User: What is the target, and where does the binder sit on it?

Model: It is a DUF1876 domain-containing protein from Actinomycetes, possibly just one domain. The binder, a nanobody, sits against a helix and its neighbouring strands and loops. All structures and binding outcomes here are computer predictions, not assay measurements.

User: Here are the sequences, each numbered sequentially rather than by an antibody scheme.

Target: MIHTKRWTVDVLLTEDDGHTRAEAALRPGPRSDSERELRGVGHARRHPADAEIPKIGDEVAASRALSELAHLLLDVAAGHIEAVTHQTAHLRMPQHHQGVRP

Starting binder: QVQLVESGGGLVQPGGSLRLSCAASGSGFIVLRMGWYRQAPGKQRELVAHISVLGPIIYADSVKGRFTISRDNAKNTVYLQMNSLKPEDTAVYYCNERSRRRGDGGYSSRKLYNSWGQGTQVTVSS

Predicted complex (target, then binder):
Amino acid sequence: MIHTKRWTVDVLLTEDDGHTRAEAALRPGPRSDSERELRGVGHARRHPADAEIPKIGDEVAASRALSELAHLLLDVAAGHIEAVTHQTAHLRMPQHHQGVRP
Amino acid sequence: QVQLVESGGGLVQPGGSLRLSCAASGSGFIVLRMGWYRQAPGKQRELVAHISVLGPIIYADSVKGRFTISRDNAKNTVYLQMNSLKPEDTAVYYCNERSRRRGDGGYSSRKLYNSWGQGTQVTVSS
């Protein structure tokens, strides 16, 4: 038997002349109860060189919000694994992220 | 950093009940789970219960059916209802949280924070 779960992520973008803030809210299940949600936040500021492409701020901010949310989910999962295995879990990227440039 | 304020410990007879609470405060952090650990004299600290920000709960086998953890997300407060207490539940109970500093997505810094309360004594004795 296949069991299905549905999670929803809502991304809200707020733009103010040259600055975009995105908020990605993950909610497990159909209830819109704020008791069970996880939020990632991302920002993007338009550089003078980017003035010709005004919608890139939306995409960058949303990407950053979703990226933070994804990492937070890994952190939640790591805590779950620790409780089950009675060991500290480090869910990390396969590469050495200390060398990654921003 | 997240600060934790615990309350509710005390002395109780076997079969009795206590309710512990722990309030988390601090700006700029995302609390991913909160929970309770305990340490009896001469023993290692052990998990009692924790609750994830998304709802899932884990209990130690020794407390299942007797203890209930719950959370008020609006207040960042976790509660532990302890019923049918036994002498072996005697320990210092510690609140714990795991959190992450709010960041800008796309950055790979992944520092996780853990904060501990000062502990509250629970004594179950005739």

In the first round, do Leu32Glu and His50Lys enhance affinity?

Model: No, predicted affinity is greatly diminished, with no reliable pose. The binder's Leu32, in CDR1, rests on the target's Asp75 and Val76, and its His50, in CDR2, on the target's Ala83. Charges may suit these largely nonpolar contacts poorly. The starting design stays.

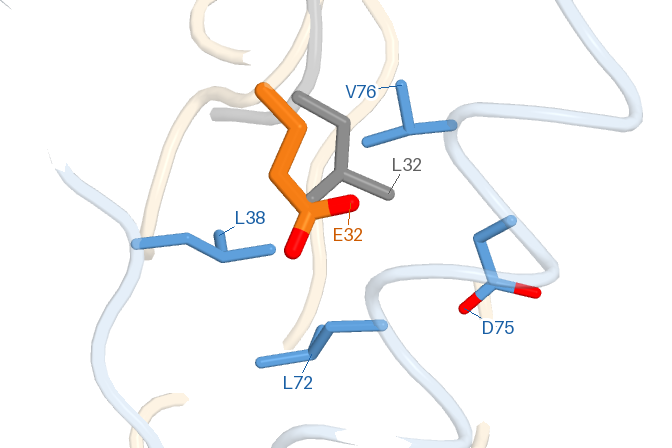
Leu32Glu laid onto the earlier pose, with the old side chain gray, the new one orange and target Leu72, Asp75 and Val76 blue. Only one of the repeated predictions is pictured each time, with dashes for its possible hydrogen bonds; only those that persist from model to model count as bonds in the text.

User: Do Arg33Phe and Arg98Tyr reduce binding?

Model: No, they increase predicted binding, and both carry forward. In CDR1, Arg33's hydrogen bond to the target's Gly79 backbone gives way to Phe33 packing on target Val76 and Gly79. Glycine leaves room for a flat ring, which may outweigh the salt bridges lost from CDR3: position 98 to target Glu82, and Arg102 to target Glu68.

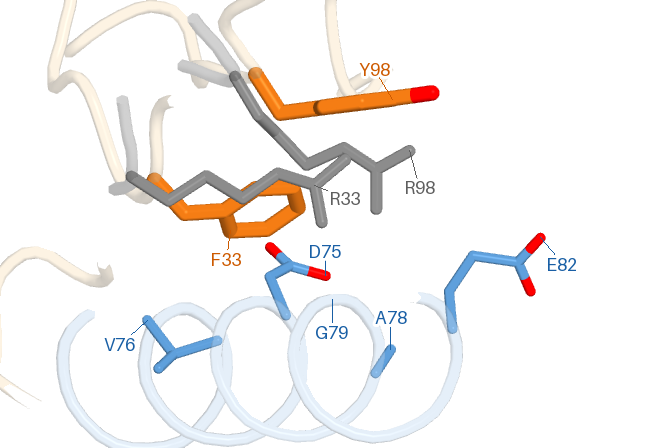
Arg33Phe and Arg98Tyr with target Val76, Gly79 and Glu82.

User: What happens when the binder carries Pro56Tyr, Tyr59Arg and Arg100Leu?

Model: Predicted binding deteriorates sharply, and no dependable pose emerges. In CDR2, Pro56 grazes target His80 and Tyr59 makes a backbone hydrogen bond to target Gln87. Leucine cannot keep Arg100's salt bridge to target Asp75, one plausible cause.

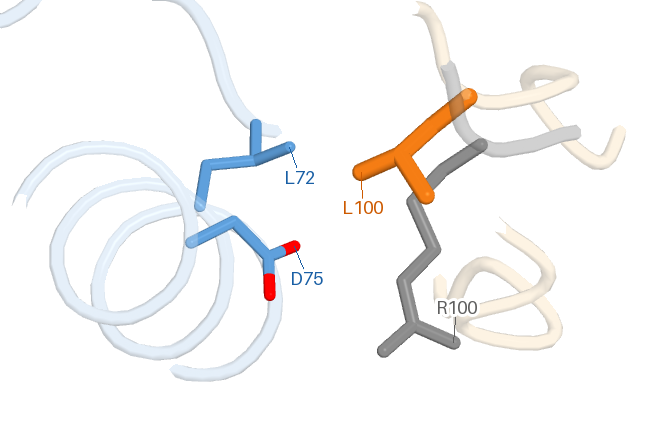
Arg100Leu with target Leu72 and Asp75.

User: Do Arg102Asp and Gly105Pro enhance affinity over the best design so far?

Model: No, predicted affinity falls steeply, and placement is uncertain. Both CDR3 positions make only glancing contact. Aspartate may be repelled by target Glu68, while proline may restrict the loop near target Arg64.

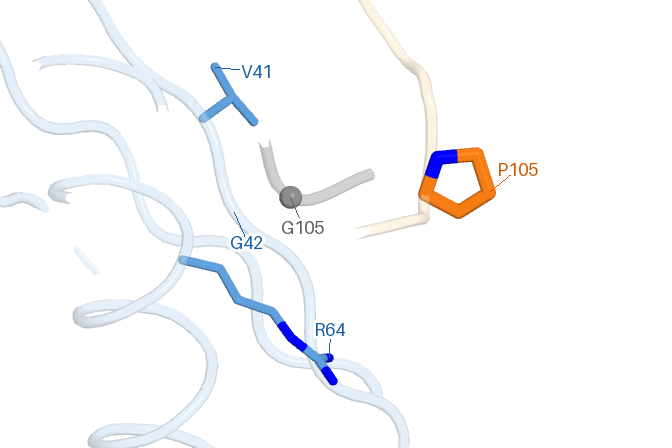
Gly105Pro laid onto the earlier pose, with target Val41, Gly42 and Arg64.

User: Do Arg100Asn and Leu112Phe reduce binding?

Model: Yes, they reduce predicted binding. Asn100 offers target Asp75 a hydrogen bond in place of a salt bridge, probably a poorer match, while CDR3's Phe112 packs on that aspartate as leucine did. The binder shifts, losing packing on target Gly79 and Ala83.

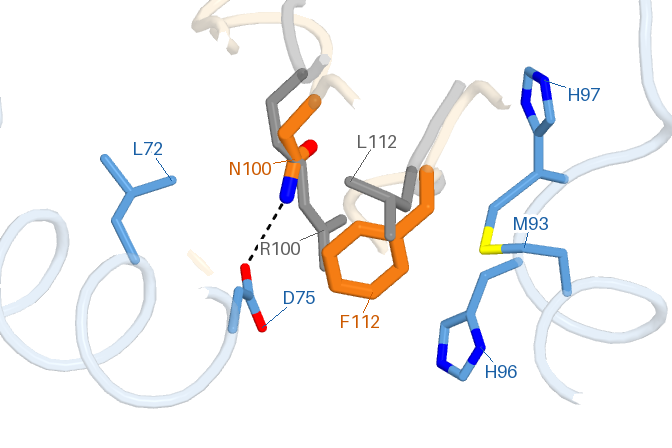
Arg100Asn and Leu112Phe with target Leu72 and Asp75, the old binder laid onto the new pose.

User: What happens with Leu32Lys, His50Thr and Arg102Lys?

Model: Predicted binding deteriorates badly, leaving no trustworthy pose. The binder's Leu32 covers target Leu72, Asp75 and Val76, and its His50 covers target Gly79 and Ala83. Disturbing this packing seems likelier to matter than changing the lightly engaged Arg102.

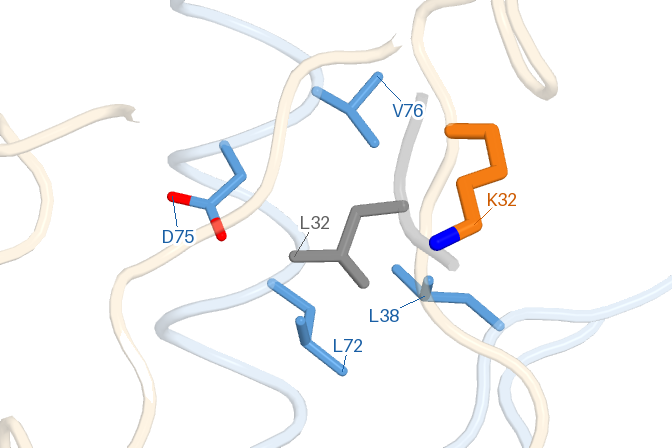
Leu32Lys with target Leu72, Asp75 and Val76.

User: Do Leu32Arg and Arg100Asn enhance affinity?

Model: No, predicted affinity is greatly diminished, without a credible pose. Asn100 still allowed one earlier, so suspicion falls on Arg32. Despite target Asp75 nearby, either charge seems unwelcome beside target Leu72 and Val76.

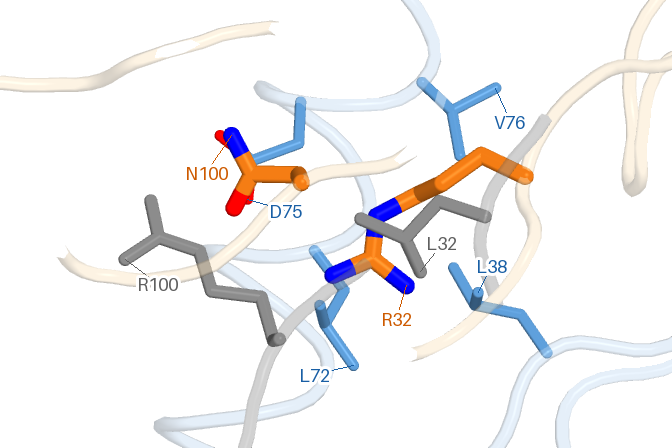
Leu32Arg and Arg100Asn with target Leu72, Asp75 and Val76.

User: Do Leu32Phe and Gly55Ala reduce binding?

Model: Yes, predicted binding drops sharply, and the pose is unresolved. Phenylalanine is nonpolar, so leucine's shape may matter too. Alternatively, CDR2 may need Gly55's backbone freedom where it brushes target Arg36.

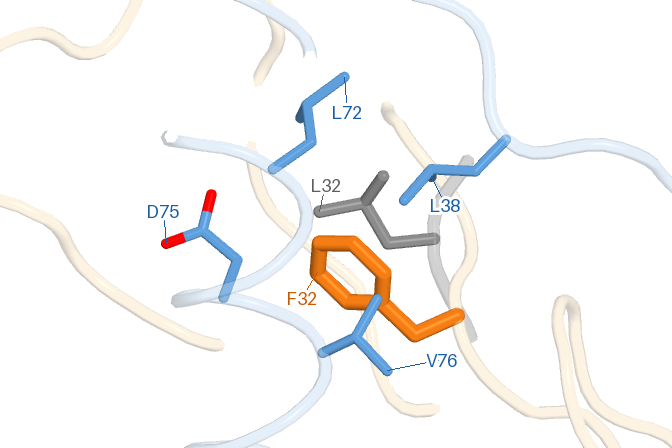
Leu32Phe with target Leu38, Leu72 and Val76.

User: What happens with Ser52Arg, Val53Ser and Gly55Pro?

Model: Predicted binding deteriorates severely, with no settled pose. In CDR2, Ser52 skims target Val76 and Val53 skims the target's Glu35 to Leu38 stretch. Bulky arginine or rigid proline could distort this loop.

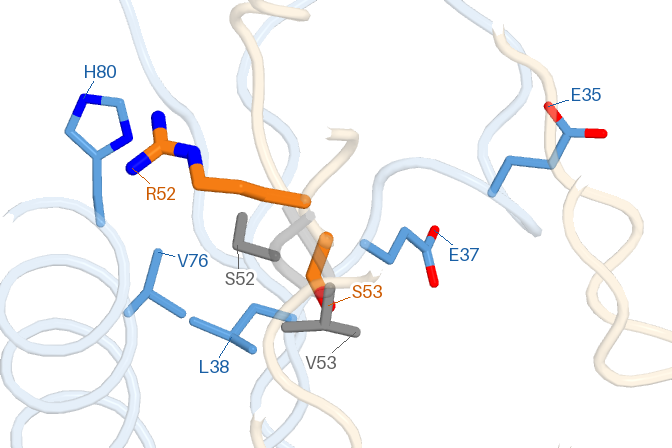
Ser52Arg and Val53Ser with target Glu37, Leu38 and Val76.

User: Do Val53Ser, Tyr59Thr and Gly105Met enhance affinity?

Model: No, predicted affinity is diminished. Ser53 gains a backbone hydrogen bond with target Glu37, and Met105 packs on target Ser67, Glu68 and His71. However, position 59 loses its bond to target Gln87, and the shifted binder's His50 leaves target Gly79 and Ala83, which may cost more.

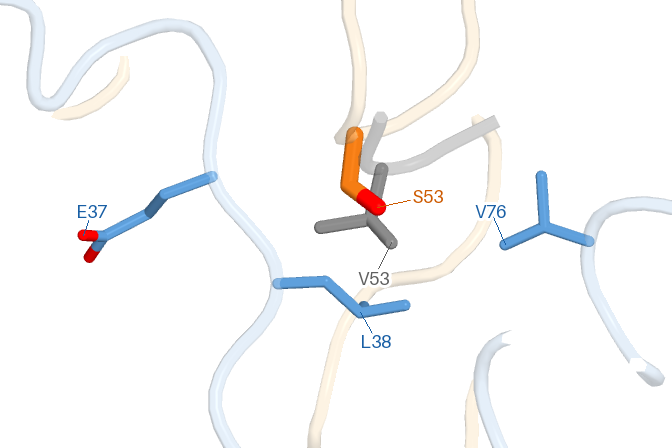
Val53Ser with target Glu37, Leu38 and Val76.

User: Do Val53Ala, Gly55Leu and Gly105Tyr reduce binding?

Model: Yes, predicted binding is much weaker, with no reliable pose. All three positions had only faint contacts, which explain little, but replacing two glycines with large residues may constrain both loops.

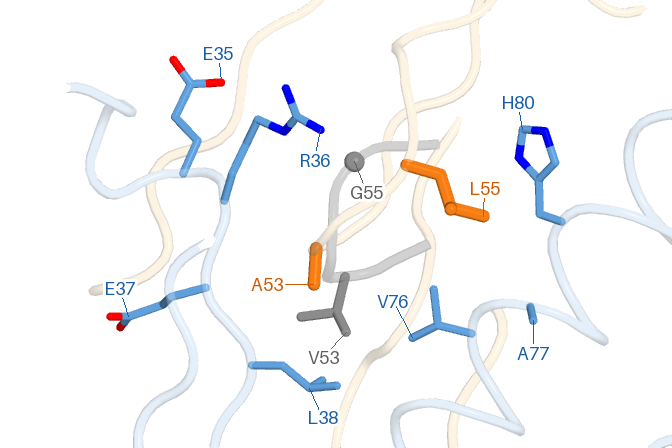
Val53Ala and Gly55Leu with target Arg36, Glu37 and His80.

User: What happens with Ser52Asp, Val53Ala and Ser108Pro?

Model: Predicted binding improves, and all three carry forward. Asp52 packs on target Val76, and Ala53 bonds backbone to backbone with target Glu37, as serine did, suggesting that small residues let the chains approach. In CDR3, Ser108 only brushed target His71, whereas proline's ring packs on target Glu68, His71 and Leu72. The binder's Arg102 regains its salt bridge, though Phe33 leaves target Val76.

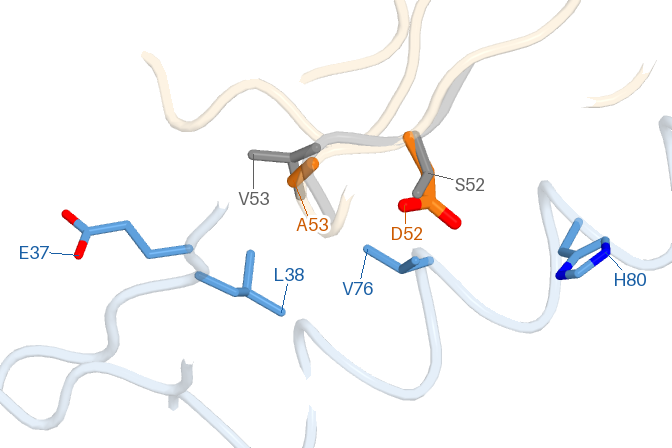
Ser52Asp and Val53Ala with target Glu37, Leu38 and Val76.

User: Do Met34Arg and Asp104Gly enhance affinity?

Model: Yes, predicted affinity is enhanced, and both are kept. CDR1's position 34 has no lasting target contact before or after. Asp104 had none either, but Gly104's backbone hydrogen-bonds to target His43 and Glu68. Glycine may let CDR3 settle closer while removing a negative charge near that glutamate, although its effect is not isolated.

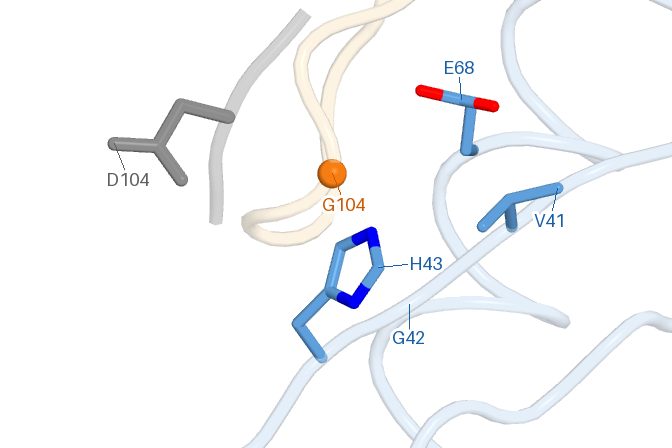
Asp104Gly with target His43 and Glu68.

User: Do Arg102Lys, Gly104Leu and Gly106Leu reduce binding?

Model: Yes, predicted binding falls and the pose moves. Lys102 loses arginine's hold on target Arg39, Val41 and Glu68, and Leu104 loses glycine's bonds. Leu106 trades backbone bonds to target Ser67 and Glu68 for packing on target Ala44 and Arg64. Added bulk apparently cannot replace close backbone contact.

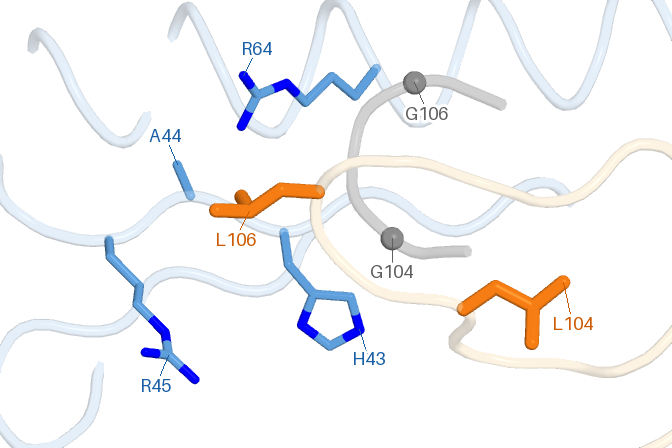
Gly104Leu and Gly106Leu with target His43, Ala44 and Arg64, the old binder laid onto the new pose.

User: What happens with Arg100Gln and Tyr107Ser?

Model: Predicted binding deteriorates, and the binder shifts. Gln100 stays on target Leu72 and hydrogen-bonds to target Glu68, but the salt bridge to target Asp75 is gone. In CDR3, Ser107 loses tyrosine's packing on target His71. Either loss could matter.

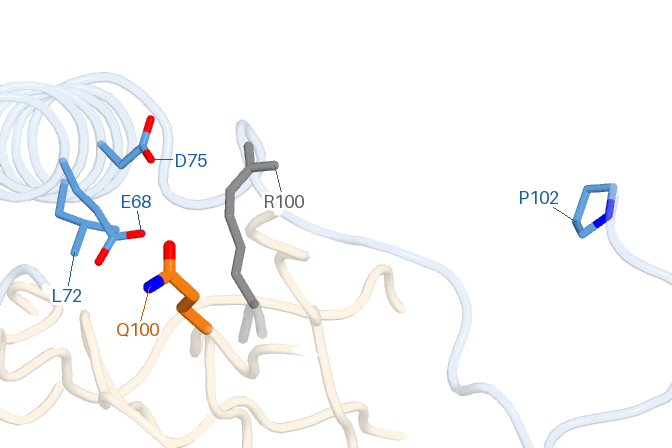
Arg100Gln with target Glu68, Leu72 and Asp75.

User: Do Asp52Glu and Gly55Ser enhance affinity?

Model: No, predicted affinity is greatly diminished. The longer Glu52 leaves target Val76 to hydrogen-bond with target His80, which Ser55 also grazes. The binder moves and its Leu32 comes off target Leu72 and Val76, suggesting that CDR2 has little spare room.

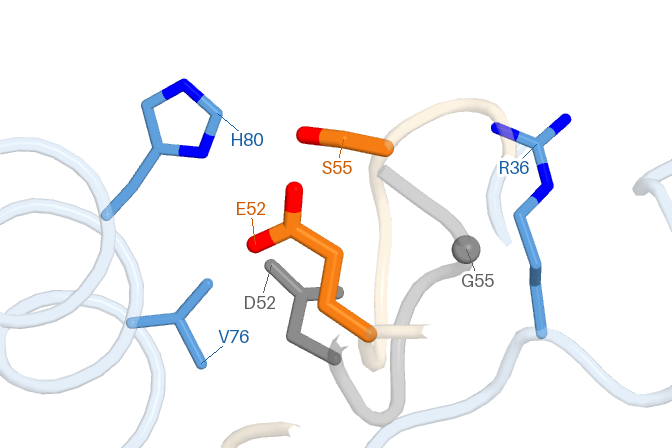
Asp52Glu and Gly55Ser with target Arg36, Val76 and His80.

User: Do Gly55Lys and Tyr107Thr reduce binding?

Model: Yes, predicted binding drops steeply. Lys55 packs on target His80, but the displaced CDR2 loses contact with target Trp7, Val76 and Gly79. Thr107 scarcely reaches target His71. Position 55 again seems intolerant of side chains.

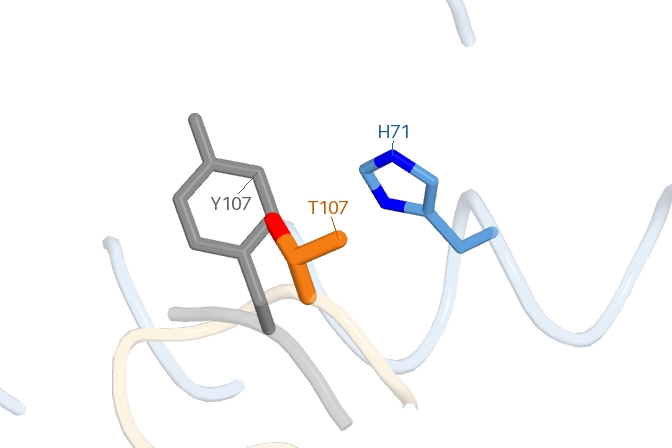
Tyr107Thr with target His71.

User: What happens with Phe33Arg and Pro108Ser?

Model: Predicted binding deteriorates greatly with these reversions. Arg33 recovers its hydrogen bond to target Gly79, but Ser108 loses all of proline's packing, and the binder slips from target Ala83 and Val84. The two rings together appear to steady it on the helix.

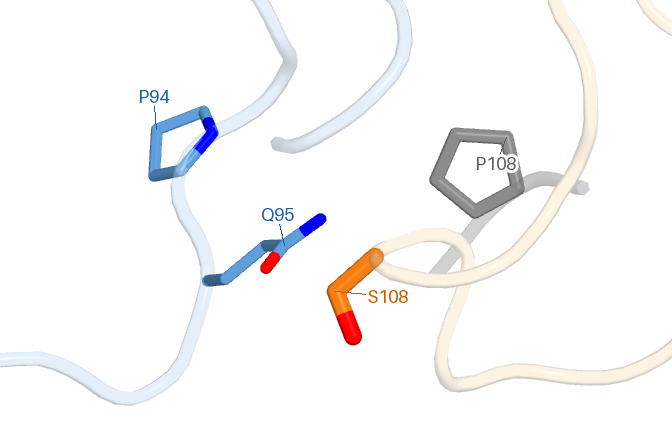
Pro108Ser with target Pro94 and Gln95, the old binder laid onto the new pose.

User: Do Leu54Phe and Gly104Ala enhance affinity?

Model: No, predicted affinity is diminished. In CDR2, Phe54 keeps leucine's packing on target Trp7, Leu26, Pro28 and Glu37 and adds target Leu38 and Leu73. Yet Ala104 loses glycine's bonds to target His43 and Glu68. Even a methyl group may be too much there, possibly masking a benefit from phenylalanine.

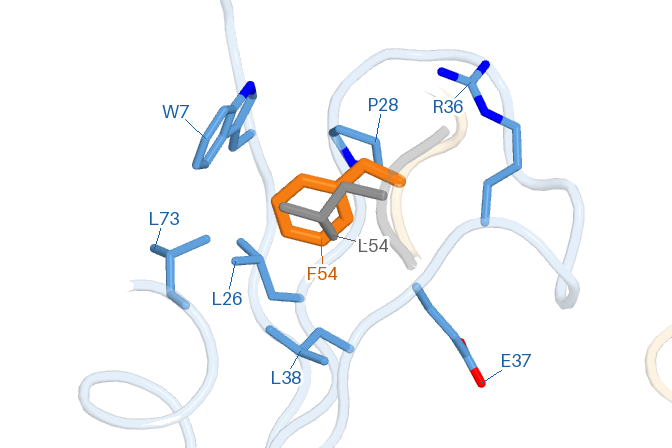
Leu54Phe with target Trp7, Leu26, Pro28, Leu38 and Leu73.

User: Which design is best overall?

Model: The one carrying Arg33Phe, Met34Arg, Ser52Asp, Val53Ala, Arg98Tyr, Asp104Gly and Ser108Pro. It is predicted to bind far better than the start, with a confidently modelled interface.

Final binder: QVQLVESGGGLVQPGGSLRLSCAASGSGFIVLFRGWYRQAPGKQRELVAHIDALGPIIYADSVKGRFTISRDNAKNTVYLQMNSLKPEDTAVYYCNEYSRRRGGGGYPSRKLYNSWGQGTQVTVSS

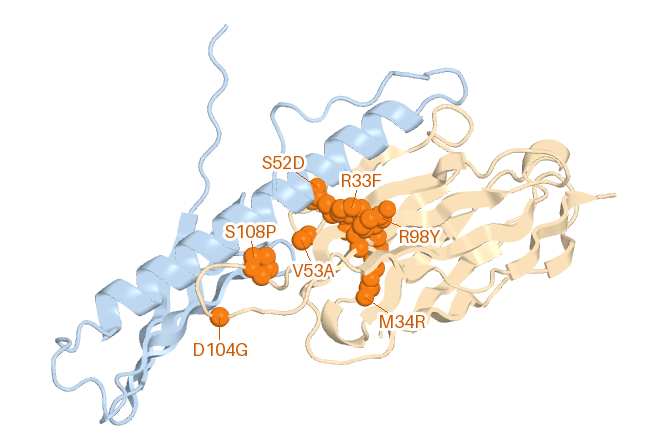
The whole final complex, with the target pale blue, the binder pale orange and side chains that differ from the start as orange spheres.

User: What does this target want from a binder?

Model: The predictions favor close packing along its helix: the binder's Leu32 on target Leu72 and Val76, Phe33 and His50 over target Gly79, and Tyr107 and Pro108 on target His71. They favor arginines at binder positions 100 and 102, pairing with target Asp75 and Glu68, and a hydrophobic residue at 54 against target Trp7, Leu26 and Pro28.

Where backbones come close, they favor small binder residues: alanine at 53 and glycine at 55, 104 and 106. They disfavor charge or a ring at 32, long side chains at 52, a neutral residue at 100 and replacing those glycines. Since every round combines mutations, these preferences for single positions remain inferences.